# Mutating a minibinder against FabZ

The target is the bacterial 3-hydroxyacyl-[acyl-carrier-protein] dehydratase FabZ.

Target sequence: MAEAKQVLDVTDIQKILPHRYPLLLLDRIIEFKRKERIVAIKNVTINEQFFQGHFPGYPIMPGVLIVEAIAQAGGALLLTEIPDQNEKLMVFAGIEKAKFRKPVVPGDQVRLEVDVIVWRNTAAKLMGKAFVGDKLACEATVSCQIVPRPAKPENS

Starting minibinder: GALEEAQAALARYERRLARLFARLEADPKAKRQFERQWRAVVEGEPLPPDEDDDDGGEYDLSLIVIEAFLVIRSIELLRQALREYAQ

Computed backbone of the complex, before any changes:
Amino acid sequence: MAEAKQVLDVTDIQKILPHRYPLLLLDRIIEFKRKERIVAIKNVTINEQFFQGHFPGYPIMPGVLIVEAIAQAGGALLLTEIPDQNEKLMVFAGIEKAKFRKPVVPGDQVRLEVDVIVWRNTAAKLMGKAFVGDKLACEATVSCQIVPRPAKPENS
Amino acid sequence: GALEEAQAALARYERRLARLFARLEADPKAKRQFERQWRAVVEGEPLPPDEDDDDGGEYDLSLIVIEAFLVIRSIELLRQALREYAQ
């Protein structure tokens, strides 16, 4: 086994995913197995925009954003398999299951463990789990797919 | 090409969102639950306590709320890509 394990920082992630501030939810990718599995990190701070409305005086990361982060991690698996990532977008295809077990709060580091259930060319069904330490905070089954991204011709 | 396919995808997602809201309009109980949960997720209003809930209550989001949220995020991404192309 090559020790090509690579921690991808946010600038590496921005080369894979089209999401930008404030939509991008992944800070690092710490494990990547082509078409099989990805592990990503989200650090949750008091400065997150989503705490303005959720909830005043009682900050909890919205469950829908935990599922979005799972989808972004899985989308990185899809997008790395297609060579012209500037010519494609990852969009939501479906959700079959979501369970929220523990709140995620400021100071938490979320570990997003995403495994491929079904892989089809430009789409995937993903089993995602969000952990804080050993605590399972969320699990969800989400599908994502690639759609073309319009780009201006290089030679006009 | 890619422009026409992205425009078609956006239209499909907009129709998907419209169908989802039409289902809610046809079911007043589901619509009230959706609006309550949506206010909690988007507008920061606390969910009422669930006095009979053995399953952990305030994190029990319906799949339709999650679907609507993720469809809207996809619409935003498609609209942004089309705006960038037009400039």

All structures and outcomes here are a model's predictions, plausible but never measured.

## A40Y

Problem: Binder A40, in helix 2, grazes target G53, H54 and F55. Does A40Y make the binder less effective?

Solution: No, it is predicted to be equally effective. Y40 packs on target F55 and its backbone hydrogen-bonds to H54, but binder Y59 and L61 each lose a contact, perhaps cancelling the gain. The starting design stays.

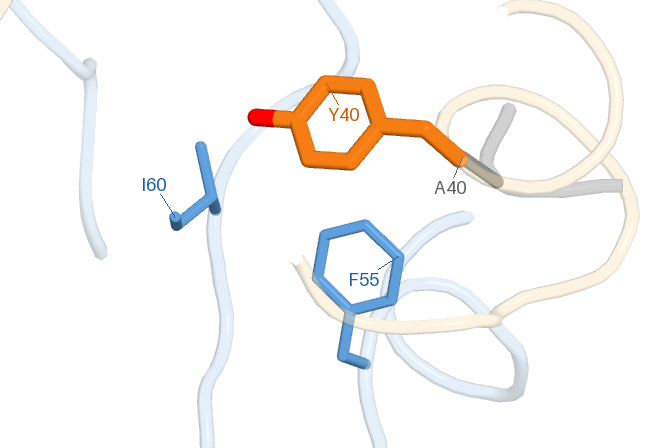
A40Y beside target F55 and I60, with the old side chain gray, the new one orange and target residues blue. In every panel, a dashed line is a polar contact in that particular model; the text follows the consensus of the predictions, so the two can differ.

## E58W

Problem: Binder loop residue E58 has no lasting target contact. After E58W, how well does the design bind?

Solution: Probably about as well as before. The tryptophan rests on target P103, while binder V41 and Y59 slip off target V64 and I60. This looks like an even trade, and E58 remains.

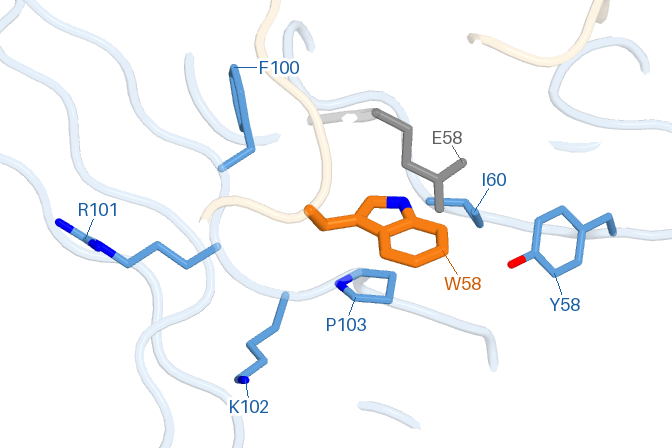
E58W near target Y58, I60 and F100 to P103, with the old binder overlaid on the new pose.

## A2K

Problem: Binder A2, in helix 1, brushes target P148, R149 and P150. Does A2K strengthen its hold?

Solution: No, predicted binding stays roughly where it was. K2 forms a salt bridge with target E87, but a charge pair at the rim may be worth little in competition with water. The mutation is dropped.

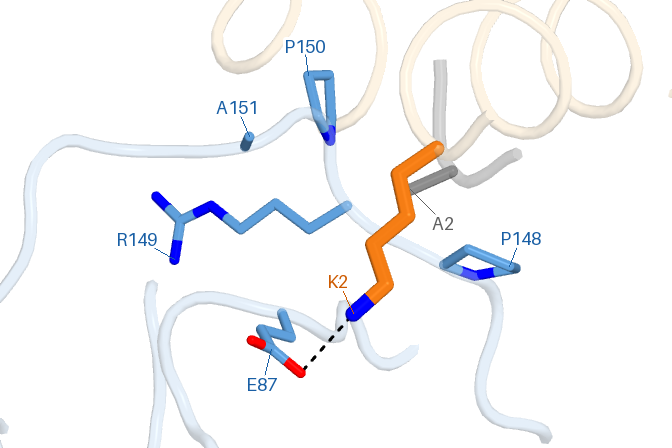
A2K with target E87 and P148 to A151.

## L70F

Problem: Binder L70, in helix 3, sits against target E68 and F92. Does L70F make the binder less effective?

Solution: Yes, the model predicts weaker binding. F70 also reaches target V67, but binder I66 loses that residue, and binder F69 and R16 lose packing on target L65 and F92. The rigid ring may unsettle its neighbours, so L70 stays.

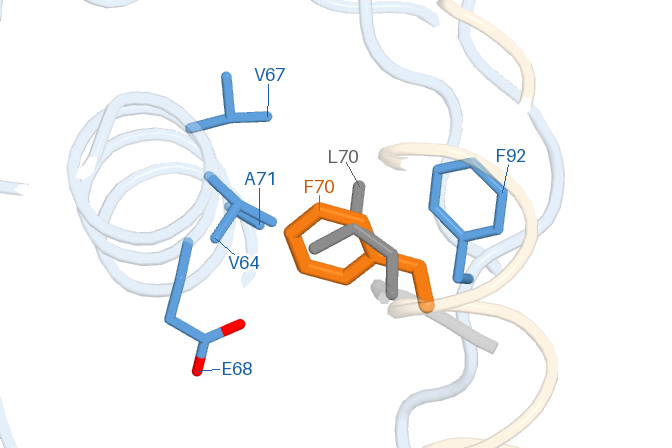
L70F among target V64, V67, E68, A71 and F92.

## Y13Q

Problem: Binder Y13, in helix 1, lies on target V91 and F92, hydrogen-bonding to Q145 and the F92 backbone. How well does the Y13Q variant bind?

Solution: Probably less well than before. Glutamine keeps only the backbone hydrogen bond, apparently lacking the broad surface and reach to do tyrosine's other jobs. Y13 is retained.

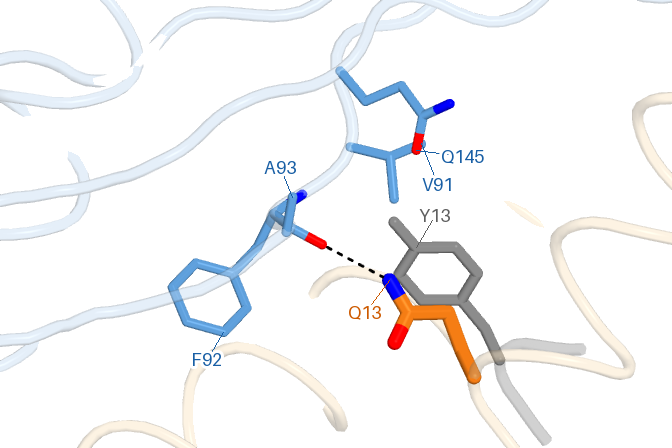
Y13Q facing target V91, F92, A93 and Q145.

## E67W

Problem: Binder E67, in helix 3, leans on target F92. Does E67W tighten the grip?

Solution: No, predicted binding gets weaker. W67 touches target F92 and I95, but binder R16 loses both its packing on F92 and its hydrogen bond to the target's A93 backbone. The bulky ring may crowd R16 out, and the mutation is discarded.

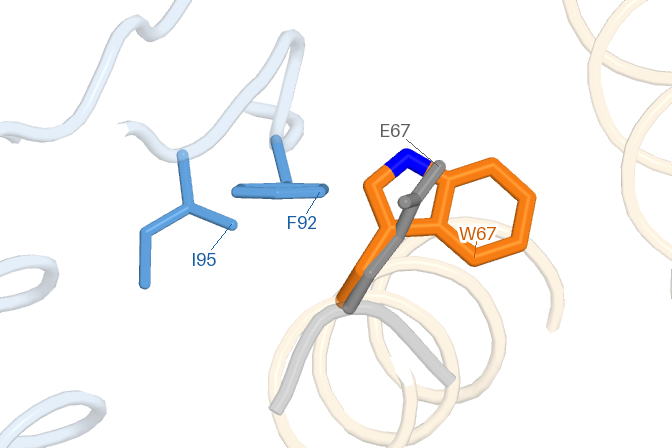
E67W next to target F92 and I95.

## E58Q

Problem: E58Q removes the charge from binder E58, which has no consistent partner on the target. Is the binder less effective?

Solution: No, it is expected to be equally effective. Q58 only skims target K99 and F100, and binder Y59 loses its packing on F100. The charge seems to matter little in this design, which goes on unchanged.

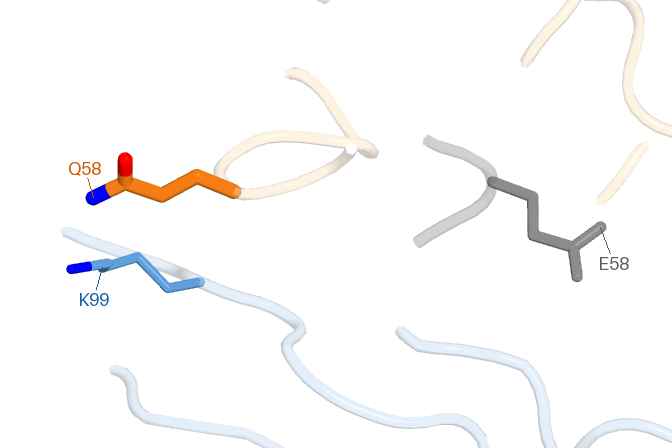
E58Q near target K99, with the old binder superimposed on the new pose.

## A2L

Problem: A2L puts a larger hydrophobic side chain where binder A2 grazes target P148 to P150. How well does this variant bind?

Solution: Probably about as well as before. L2 packs on target E87, and the end of binder helix 3 swaps some contacts for others. This edge of the interface appears tolerant, and A2 stays.

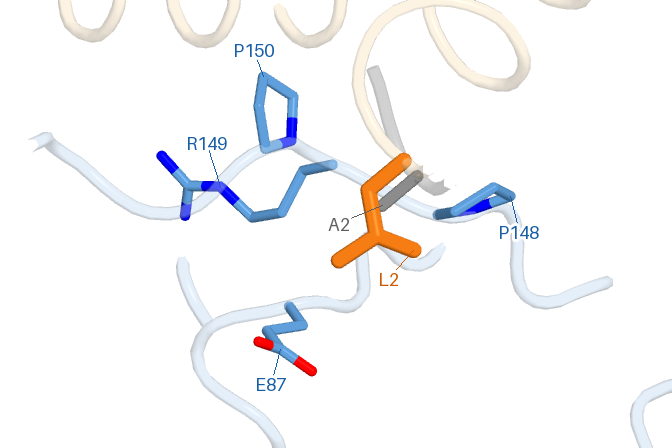
A2L with target E87, P148, R149 and P150.

## E45D

Problem: Binder loop residue E45 has only a glancing contact with target G53. Does shortening it with E45D strengthen binding?

Solution: No, predicted binding hardly moves. D45 keeps the charge and just brushes target G53 and F55, so it likely contributes as little as glutamate. It is not kept.

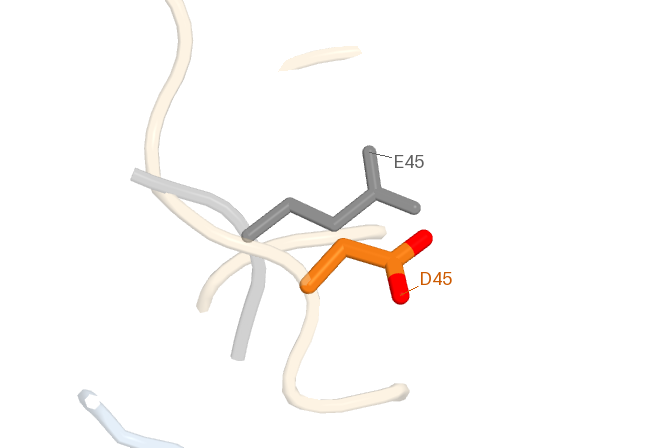
E45D, with no target residue close enough to be drawn.

## L70M

Problem: L70M places an unbranched side chain where binder L70 meets target E68 and F92. Is the binder less effective?

Solution: No, it is predicted to be more effective. M70 keeps both contacts and adds target V67, while binder V41 shifts from target V64 to L65. Phenylalanine reached V67 too, so the difference is probably that flexible methionine fits without dislodging its neighbours. This becomes the best design so far.

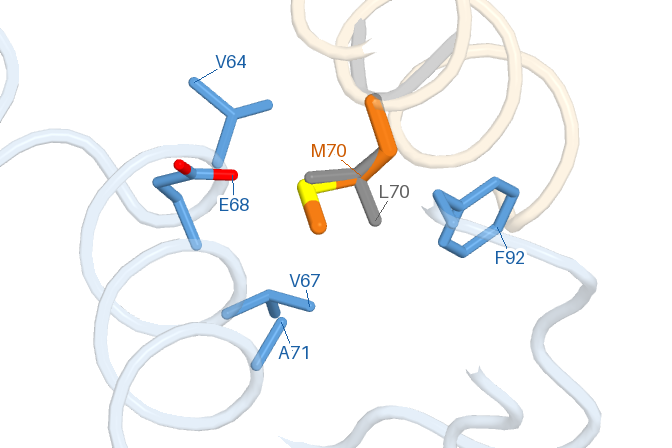
L70M among target V64, V67, E68, A71 and F92.

## A40V

Problem: In the design carrying M70, binder A40 rests on target H54. After A40V, how well does it bind?

Solution: Probably about as well as before. Valine adds target F50, but binder R16 and F69 lose their packing on target F92 and L65. As with tyrosine, extra bulk seems to buy a local contact at a cost elsewhere. A40 remains.

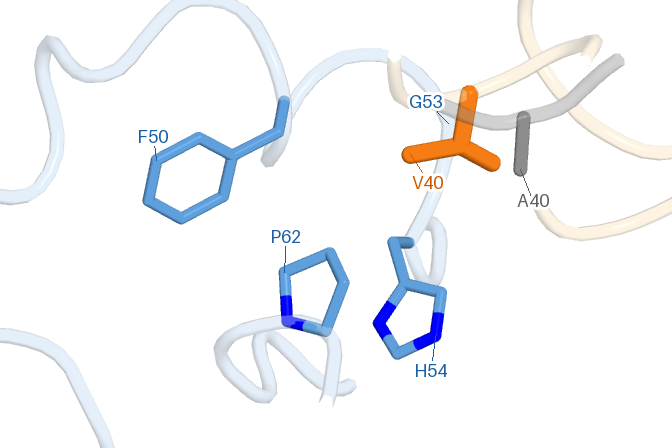
A40V beside target F50, G53, H54 and P62.

## Y13H

Problem: Binder Y13 covers target V91 and F92 and hydrogen-bonds to Q145 and the F92 backbone. Does the smaller ring of Y13H strengthen the hold?

Solution: No, modelled binding weakens. H13 keeps target V91 and the backbone bond but loses the F92 packing and the Q145 bond. Histidine is probably too short to span the site, so tyrosine stays.

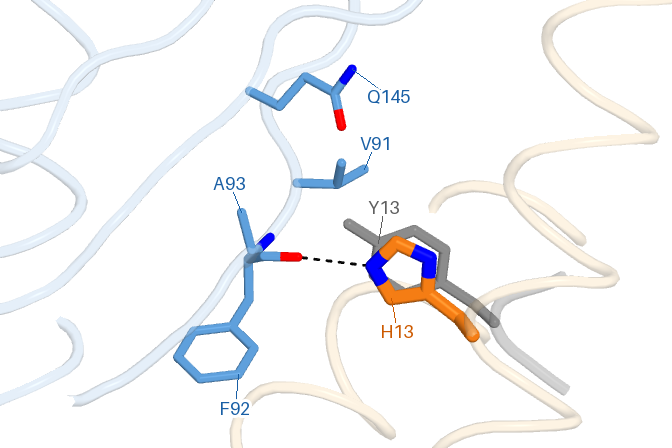
Y13H facing target V91, F92, A93 and Q145.

## P48E

Problem: Binder P48 lies in the loop after helix 2, without a stable target contact. Does P48E make the binder less effective?

Solution: No, the prediction is for stronger binding. E48 itself only grazes target F55, but binder L47 and P49 now pack on it, and L47 forms a backbone-to-backbone hydrogen bond with target G53. Removing proline's constraint may let the loop settle onto the target, though the new charge could also contribute. P48E joins L70M in the best design so far.

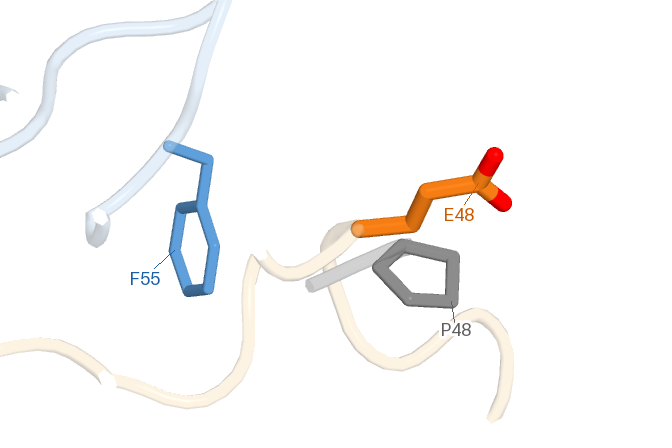
P48E near target F55.

## Y13H with M70 and E48

Problem: Binder Y13 still engages target V91, F92 and Q145 in the design carrying both mutations. How well does that design bind after Y13H?

Solution: Probably far less well than before. Histidine again gives up the F92 packing and the Q145 bond, and binder A40 also comes away from target G53 and H54. Tyrosine may help position the whole binder, although the contacts don't clearly explain the larger penalty. Y13 is kept.

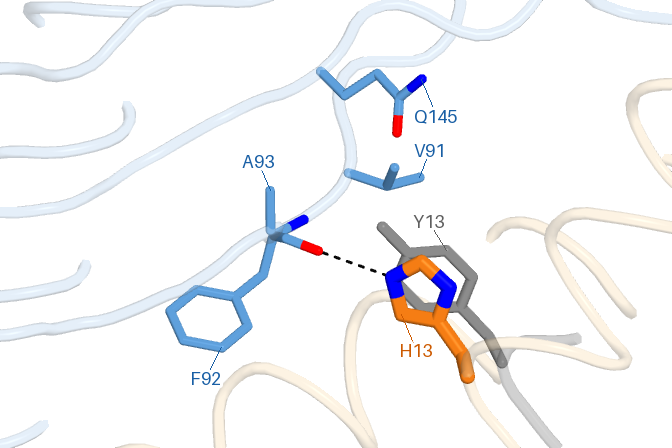
Y13H in the design with M70 and E48, beside target V91, F92, A93 and Q145.

## M70W

Problem: Binder M70 nestles against target V67, E68 and F92. Does M70W strengthen its hold?

Solution: No, predicted binding gets much weaker. W70 keeps those contacts, adds target A71 and V142, and hydrogen-bonds to target E68, which also gains a salt bridge with binder R73. These gains don't explain the drop, but together with L70F the result suggests that a rigid aromatic fits poorly here. M70 stays.

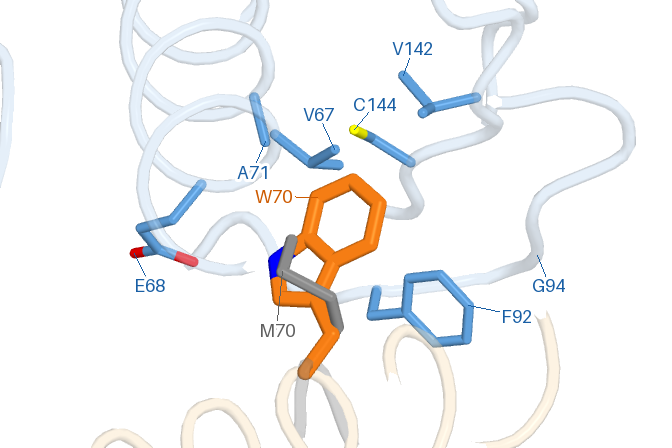
M70W among target V67, E68, A71, F92, G94, V142 and C144.

## The final design

The best design overall carries P48E and L70M. It is predicted to bind far better than the start, and its interface is modelled with confidence.

Final sequence: GALEEAQAALARYERRLARLFARLEADPKAKRQFERQWRAVVEGEPLEPDEDDDDGGEYDLSLIVIEAFMVIRSIELLRQALREYAQ

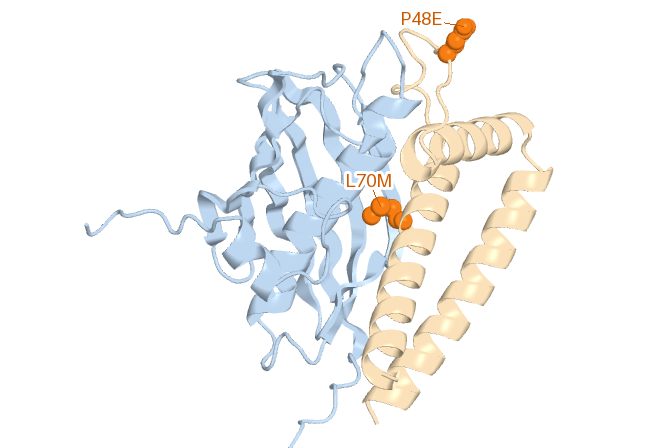
The final complex, with the target pale blue, the binder pale orange and the mutated side chains as orange spheres.

## What FabZ wants from a binder

The predictions favor a binder gathered around target F92, which binder Y13, E67, M70, V71 and S74 all contact. Position 13 prefers tyrosine to glutamine or histidine, likely because its ring packs while its hydroxyl bonds to the target. Position 70 does best with methionine, slender and flexible, against target V67, E68 and F92. Nearby, hydrophobic binder residues L63, I66 and F69 cover target I95, F100, V64 and L65, though these positions were not varied.

The model also favors glutamate over proline at binder position 48, with the neighbouring loop lying along target G53 and F55. The substitutions tried at binder positions 2, 40, 45 and 58 make little difference, although E58 does hydrogen-bond to target H54 and G63 in the final model and may matter more there.

The changes to avoid, by these predictions, are smaller polar residues at binder position 13, phenylalanine or tryptophan at 70, and tryptophan at 67. Around target F92, a good fit appears to matter more than added bulk.